# Side-chain swaps in a nanobody against an Amblyomma autophagy-related protein

The target, an autophagy-related protein from Amblyomma: MSTAEARSFKEQRSLASRKEEVTSIRRRFPSKVPVIVERYAKEKNLPLLDKTKFLVPQELTMSQFVSIVRNRLQISACQSFYLLVDNRSMANLSKTLSDVYAECHDEDGFLYITYASQEMFGV

The starting nanobody, numbered sequentially along its chain: EVQLQASGGGLVQAGGSLRLSCAASRSIRYILTMGWYRQAPGKQRELVASIDILGRTNYPDSVKGRFAISRDNAENTVYLQMNSLKPEDTAVYYCNTQFGSGDEFWGQGTQVTVSS

Co-folded model of the target and the binder:
């Protein structure tokens, strides 16, 4: 694995540190979902995000969140772009961040989302 | 990145009103949260208003009912309407963008001075 990229959020922080951060965020922003967004490790066509940590209104749909991340990456409308949760492309982009969080948050309390230029099946 | 410029400050008498503008260098329609903060000399910077991408607003008790934040995506501008101004509202006012707890962009501030 190339180390030219920044290390992943989990590689940078201990589990205890990540849990403590989520506890603080949830206390300060109870209507927000704490999300870590990272590039798929084998991705070759999409740039890195300048920021990986997002506090997202829990009512936002995944479709709206796709648009936010695409805009932050400044990628063309023609560029394929998928958000992956639990290593699978989201089948239902109408789900809210609250729904996805309830189903898929990590043990540390963050929701981890990966972006890629190719659709991924759940394997 | 987003460059932010706050403007519209000035000298106003107590009980008066001002409207501040925060012009952004890029579209604000995809920004999760924008906020107004103020800092008086010798004091910590404090939140006075925030608005999220869904239009929900938040205000501390010190300004609730007197200040109103709004956003205009077409003009790439966030506004702070300040009514019933008090001398204790005197400060430099800043706008910012927020994506996470440490993911902020700040503009230059605009001075608001409220005379008694």
């Amino acid at each position: 694995m190339s180390t030219a990229e920044a290390r992943s959020f989990k590689e940078q922080r201990s589990l205890a540190s990540r849990k403590e951060e989520v506890t603080s965020i949830r206390r300060r922003f109870p209507s927000k979902v704490p999300v870590i967004v990272e590039r798929y490790a084998k991705e070759k066509n999409l740039p890195l995000l300048d920021k990986t940590k997002f506090l997202v209104p829990q009512e936002l749909t995944m479709s709206q969140f796709v648009s936010i991340v695409r805009n932050r990456l400044q990628i063309s409308a023609c560029q394929s772009f998928y958000l992956l949760v639990d290593n699978r492309s989201m089948a239902n982009l109408s789900k809210t961040l609250s729904d996805v969080y309830a189903e898929c948050h990590d043990e540390d309390g963050f929701l981890y989302i990966t972006y890629a230029s190719q659709e991924m099946f759940g394997v | 990145e987003v460059q932010l410029q706050a403007s519209g400050g000035g000298l106003v008498q107590a009980g008066g009103s001002l409207r501040l503008s925060c012009a952004a260098s890029r579209s604000i329609r995809y920004i999760l949260t924008m906020g107004w903060y103020r800092q008086a000399p010798g004091k910590q910077r404090e939140l006075v208003a925030s608005i999220d991408i869904l239009g929900r607003t938040n205000y501390p008790d010190s300004v609730k009912g007197r200040f109103a934040i709004s956003r205009d995506n077409a003009e790439n501008t966030v506004y702070l309407q300040m009514n019933s101004l008090k001398p204790e509202d005197t400060a430099v006012y800043y706008c910012n963008t927020q994506f996470g707890s440490g993911d902020e962009f700040w503009g230059q501030g605009t001075q608001v001075t409220v005379s008694s």

All structures and binding effects described here were computed, and none was measured.

## 1. F99→W/G100→R

This pair of CDR3 swaps was predicted to be strongly deleterious. Originally, F99 lay against target F54 and R72 and made a backbone hydrogen bond with target L55, which G100 grazed. The variant had no reliable docked structure, perhaps because two larger side chains crowded that strand.

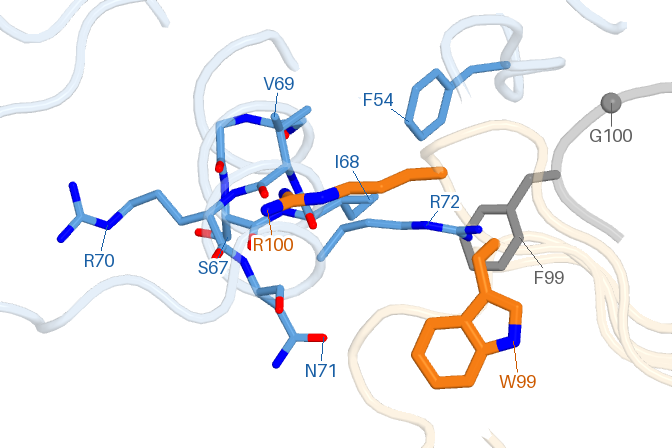
F99→W/G100→R overlaid on the earlier pose near target F54, I68 and R72, with old side chains gray, new ones orange and target residues blue. Here and below, any dashes link polar atoms that lie close in one sampled model; the description keeps to bonds found in a majority of the models.

## 2. R56→L/F105→H

These swaps underperformed badly in silico. Leucine could not reproduce the salt bridge from R56, in CDR2, to target E59, while F105 in CDR3 had only brushed target R72. With no trustworthy complex to inspect, the cause stayed unclear.

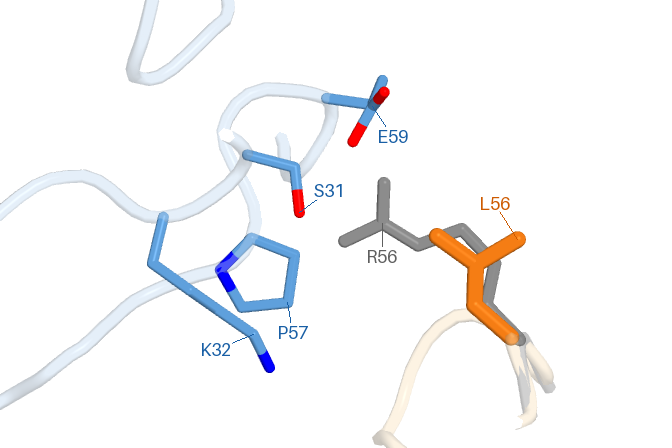
R56→L overlaid on the earlier pose near target P57 and E59.

## 3. R56→K/F99→L

The combination was computed to be highly unfavorable, and its placement was uncertain. Lysine kept the charge facing target E59, and leucine kept a hydrophobic group for target F54. The old contacts offered little explanation for so large a drop.

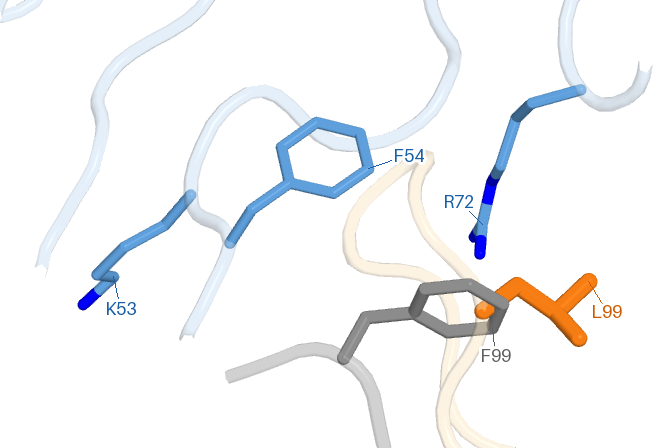
F99→L overlaid on the earlier pose near target K53, F54 and R72.

## 4. T33→G/G100→I

Together, these were predicted to be severely deleterious. T33 in CDR1 had hydrogen-bonded to target K32, and G100 sat beside target K53 and L55. No dependable pose emerged. As in variant 1, position 100 gained a side chain where space or backbone flexibility may have been needed.

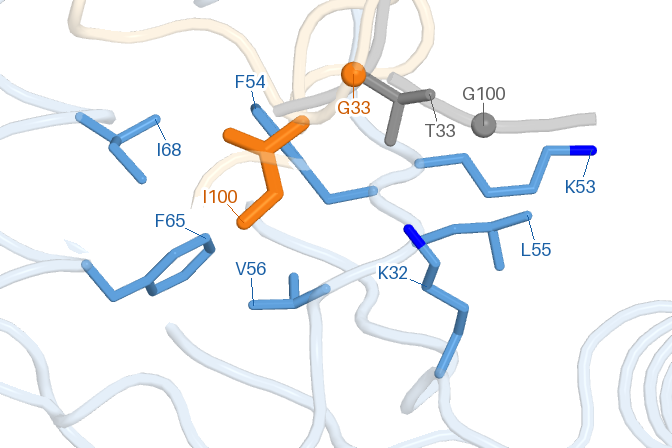
T33→G/G100→I overlaid on the earlier pose near target K32, K53 and L55.

## 5. Y30→E/I53→V/D103→Y

This variant fell far behind in silico and lacked a credible pose. The binder's Y30 and I53 had both covered target I68, and D103 had paired with target R72. Putting a charge by that hydrophobic helix residue, trimming its other partner and removing a salt bridge could each have hurt.

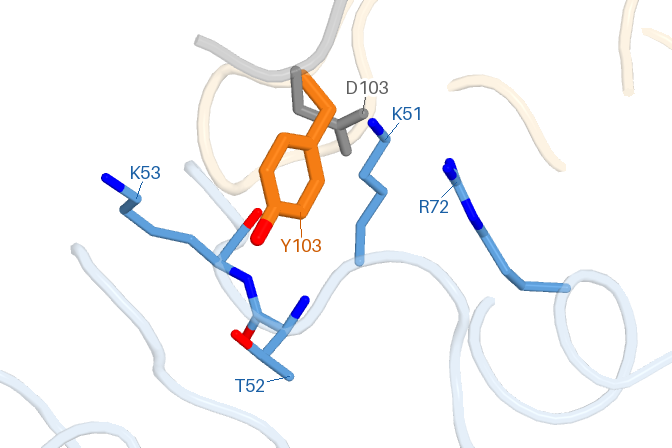
D103→Y overlaid on the earlier pose near target K51 and R72.

## 6. Y30→F/R56→H

The pair was computed to be favorable and became the current lead. F30, lacking tyrosine's hydroxyl, stayed against target S67 and N71 but left I68. H56 only skimmed target E59, replacing the salt bridge, and T33 lost its hydrogen bond to target K32. These losses did not explain the gain, but suggested that the E59 bridge was dispensable.

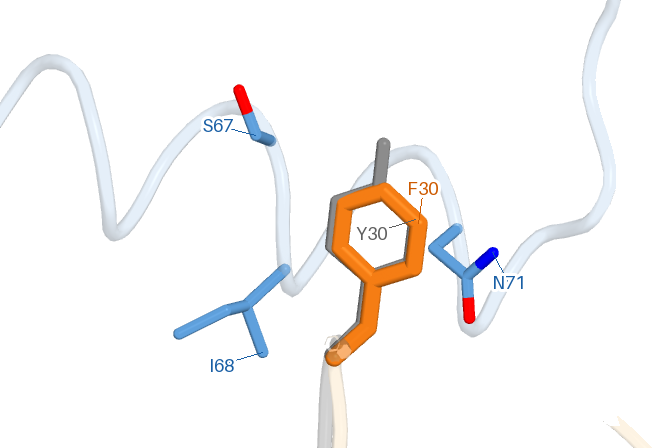
Y30→F beside target S67, I68 and N71.

## 7. F30→I/L32→V/S101→A

These three swaps were predicted to be markedly deleterious, leaving no convincing complex. In the current lead, F30 rested on the target helix, L32 reached target F54 and I68, and S101 hardly met target K53. Smaller CDR1 side chains may have left that hydrophobic surface underfilled.

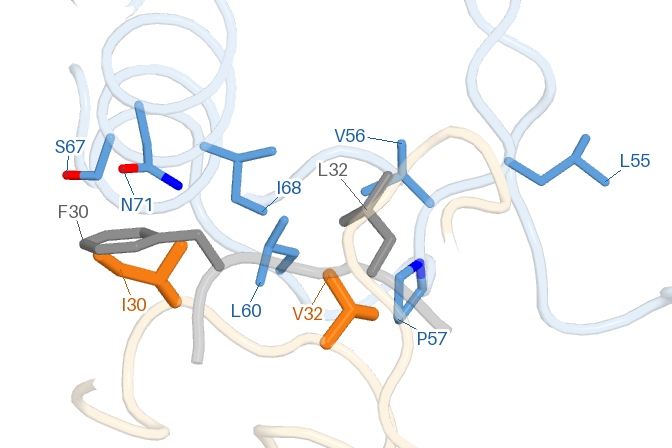
F30→I/L32→V near target V56, I68 and N71.

## 8. D52→Y/I53→Y/D103→S

The variant underperformed by a wide margin in silico and could not be placed reliably. D52 had formed a salt bridge with target K32, I53 had touched target I68, and D103 had only grazed target K51. Two tyrosines plausibly overfilled the CDR2 contact while removing its charge pairing.

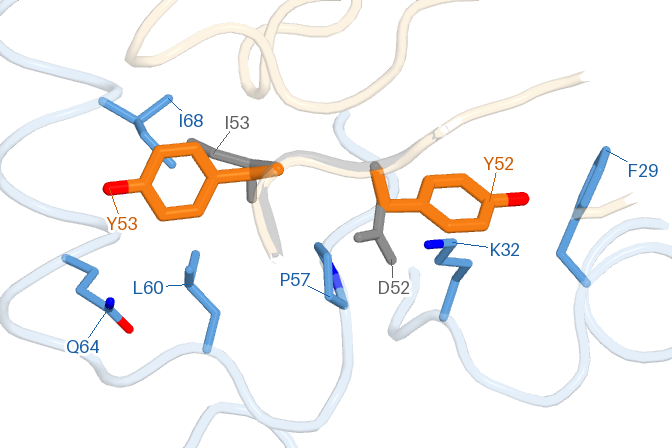
D52→Y/I53→Y overlaid on the earlier pose near target K32, P57 and I68.

## 9. I53→W/F99→L

This pairing was computed to be very unfavorable, with no well-defined pose. F99 by then made only a glancing contact with target L55, whereas I53 sat on target I68. Smaller and larger replacements for I53 had now all accompanied steep drops, hinting at a close fit for isoleucine.

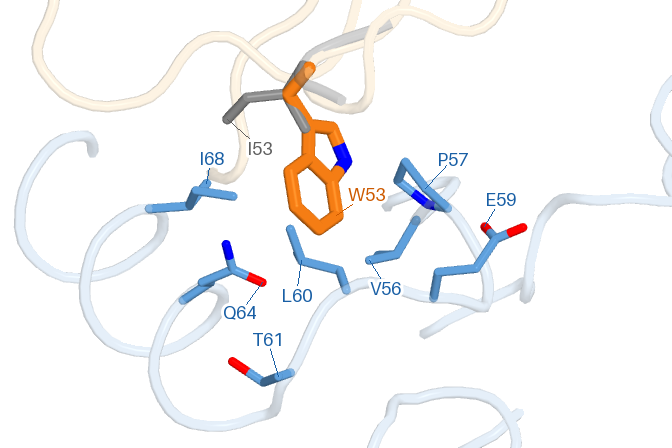
I53→W overlaid on the earlier pose near target P57, L60 and I68.

## 10. G100→L/S101→N

A strongly deleterious effect was predicted for these swaps, and docking was uncertain. Both original CDR3 residues lay lightly along the target strand at K53. With so little contact to lose, the glycine's small size or flexibility again seemed a likelier explanation.

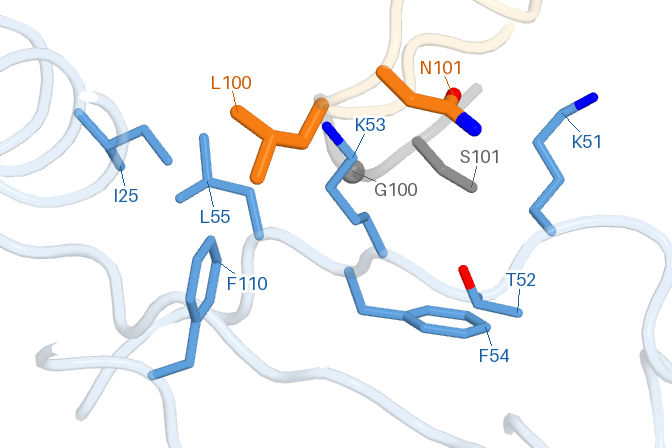
G100→L/S101→N near target K53, F54 and L55.

## 11. L32→F/D52→G/L54→F

This set underperformed heavily in silico, giving no dependable structure. L32 had contacted target F54 and I68, D52 had paired with target K32, and L54 had lain across target P57, E59 and L60. The missing acid or crowding from the two new rings might have been responsible.

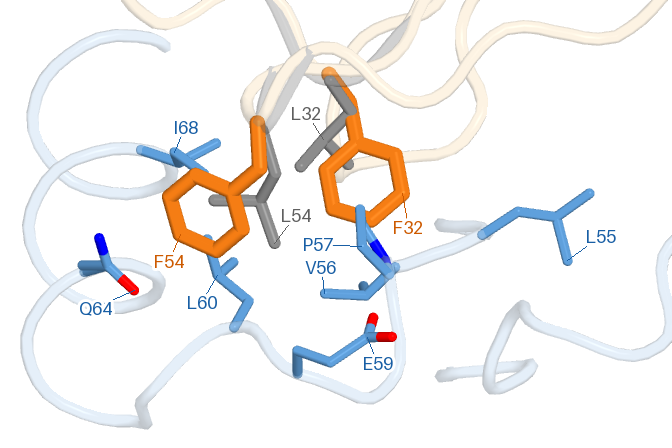
L32→F/L54→F overlaid on the earlier pose near target V56, P57, L60 and I68.

## 12. R26→S/F99→Y

These changes were computed to be sharply unfavorable, and the binder's position was unresolved. R26 in CDR1 had only brushed target Q74, as F99 had target L55. Such faint contacts did not account for the result.

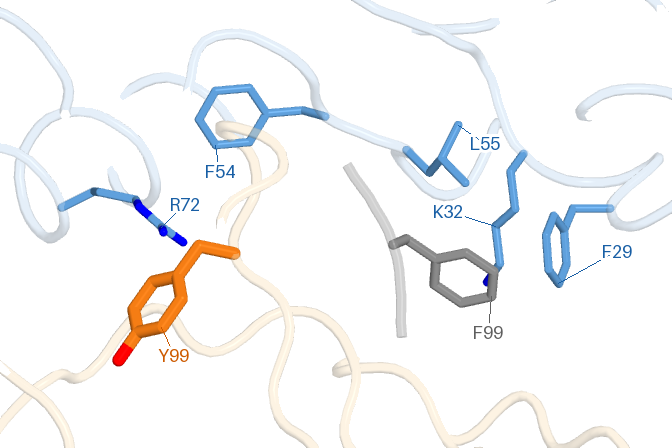
F99→Y overlaid on the earlier pose near target F29, K32 and L55.

## 13. T33→I/Q98→E/S101→L

This trio was predicted to be beneficial, and all three swaps entered the current lead. Where T33 had grazed target K32, I33 packed against K32 and L55. Q98 had lacked a steady partner, but E98 formed salt bridges with target K51 and R72. L101 replaced serine's faint contact with packing on target I25, K53, F54 and L55, plus a backbone hydrogen bond to K53. G100 also gained a backbone hydrogen bond to target R28. An acid between basic residues and a leucine on a hydrophobic patch both made chemical sense, though their contributions could not be separated.

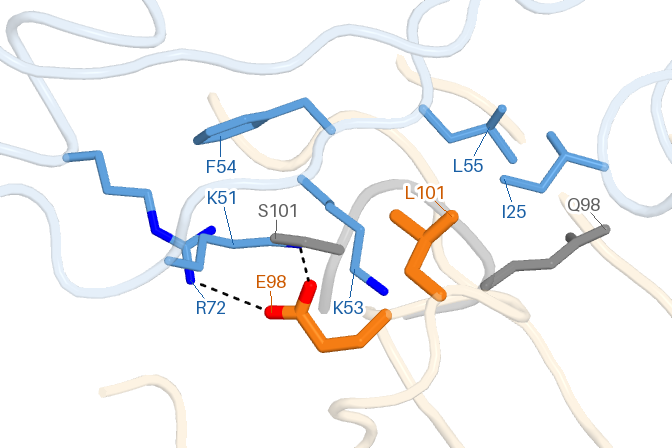
Q98→E/S101→L near target I25, K51, L55 and R72, with the old binder overlaid on the new pose.

## 14. L32→F/S50→Y

The two swaps outperformed the current lead in silico and were carried forward. F32 kept leucine's contacts with target F54, V56 and I68 and added P57, L60 and F65, apparently filling the space between strand and helix more fully. In CDR2, Y50 reached target F29 and K32, where serine had made no lasting contact.

Elsewhere, R26 paired with target D50, and F30 traded target S67 for I68 and a backbone hydrogen bond to R72, while I33 lost its packing. L32→F had also appeared in variant 11, so that drop probably reflected its companion swaps or the earlier background.

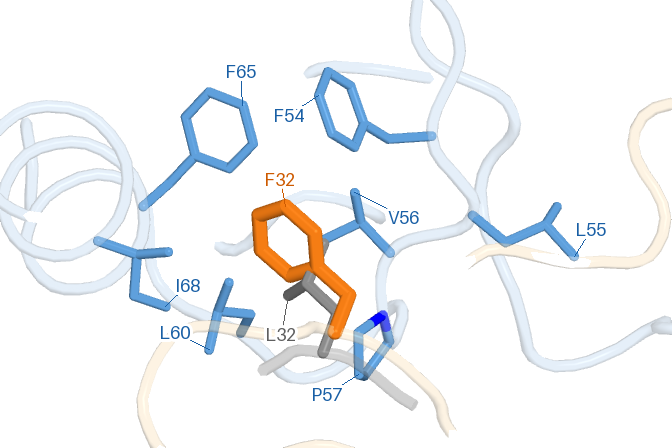
L32→F among target F54, V56, P57, L60, F65 and I68.

## 15. H56→I/L101→A

This variant was computed to be unfavorable. I56 touched target E59 less than histidine had, and A101 retained none of leucine's steady contacts with target I25 and the K53–L55 strand. G100 lost its bond to target R28, and D52 came near the like-charged target E59. The vacated hydrophobic patch was probably the main cost.

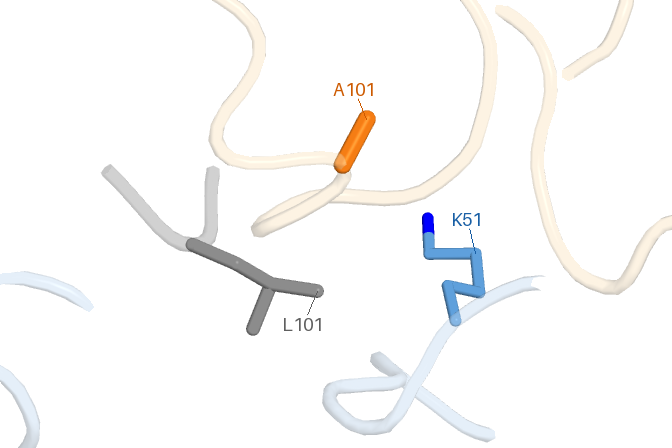
L101→A with target K51 drawn and the old binder overlaid on the new pose.

## 16. G55→D/F99→L/G102→D

The combination was predicted to be neutral and was not kept. Binder position 55 stayed clear of the target. L99 retained the contact with target F29 and added L55, while D102, unlike glycine, hydrogen-bonded to the backbone of target T52 and K53. Possibly offsetting these gains, R26, F32 and G100 lost contacts with target D50, P57 and R28, respectively. Leucine at 99 thus seemed tolerable here, despite variants 3 and 9.

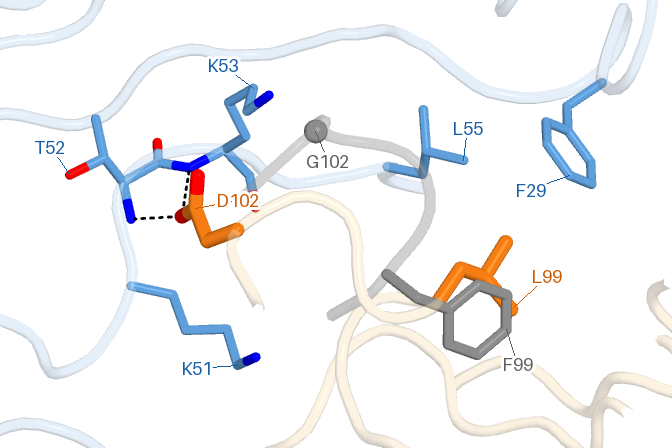
F99→L/G102→D near target F29, T52, K53 and L55, with the old binder overlaid on the new pose.

## 17. F32→T/D52→G

These swaps were predicted to be highly deleterious, and no reliable complex formed in the model. Small, polar threonine was unlikely to fill the ring's place among target F54, L60, F65 and I68. Glycine removed the salt bridge to target K32, as in variant 11.

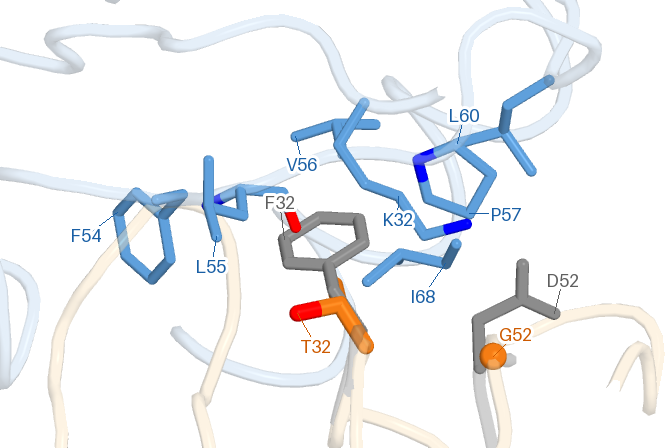
F32→T/D52→G overlaid on the earlier pose near target K32, F54, L60 and I68.

## What the predictions favor

Variant 14 was the best overall, far outperforming the start in silico with a confidently modelled interface. It carried Y30→F/L32→F/T33→I/S50→Y/R56→H/Q98→E/S101→L.

Its sequence: EVQLQASGGGLVQAGGSLRLSCAASRSIRFIFIMGWYRQAPGKQRELVAYIDILGHTNYPDSVKGRFAISRDNAENTVYLQMNSLKPEDTAVYYCNTEFGLGDEFWGQGTQVTVSS

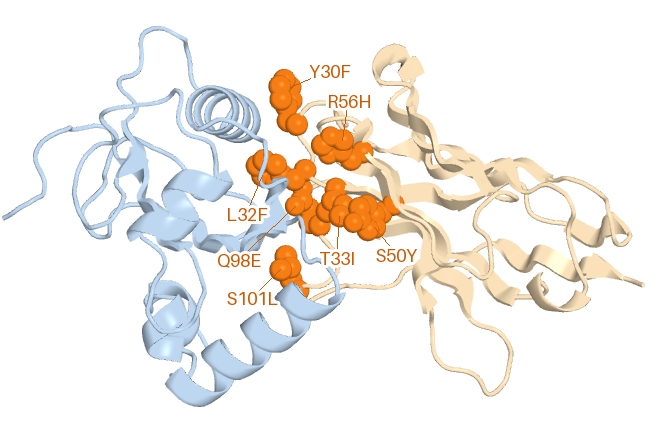
The final complex, with the target pale blue, the binder pale orange and side chains that differ from the start as orange spheres.

Because no swap was tested alone, each preference is an inference. The predictions favored hydrophobic side chains on both sides of the target's K53–P57 strand: phenylalanine at binder position 32, reaching toward target F65 and I68, and leucine at 101, toward target I25. The binder's F30, I53 and L54 extended that coverage, and Y50 lay against target F29.

Around this core, the models favored complementary charges, with binder D52, E98 and D103 meeting target K32, R72 and K51, and binder R26 meeting target D50. Target E59 did not appear to need a salt bridge.

The predictions argued against shrinking binder residue 32 or the leucine at 101, removing the acid at 52, replacing I53, or putting a bulky side chain in place of G100.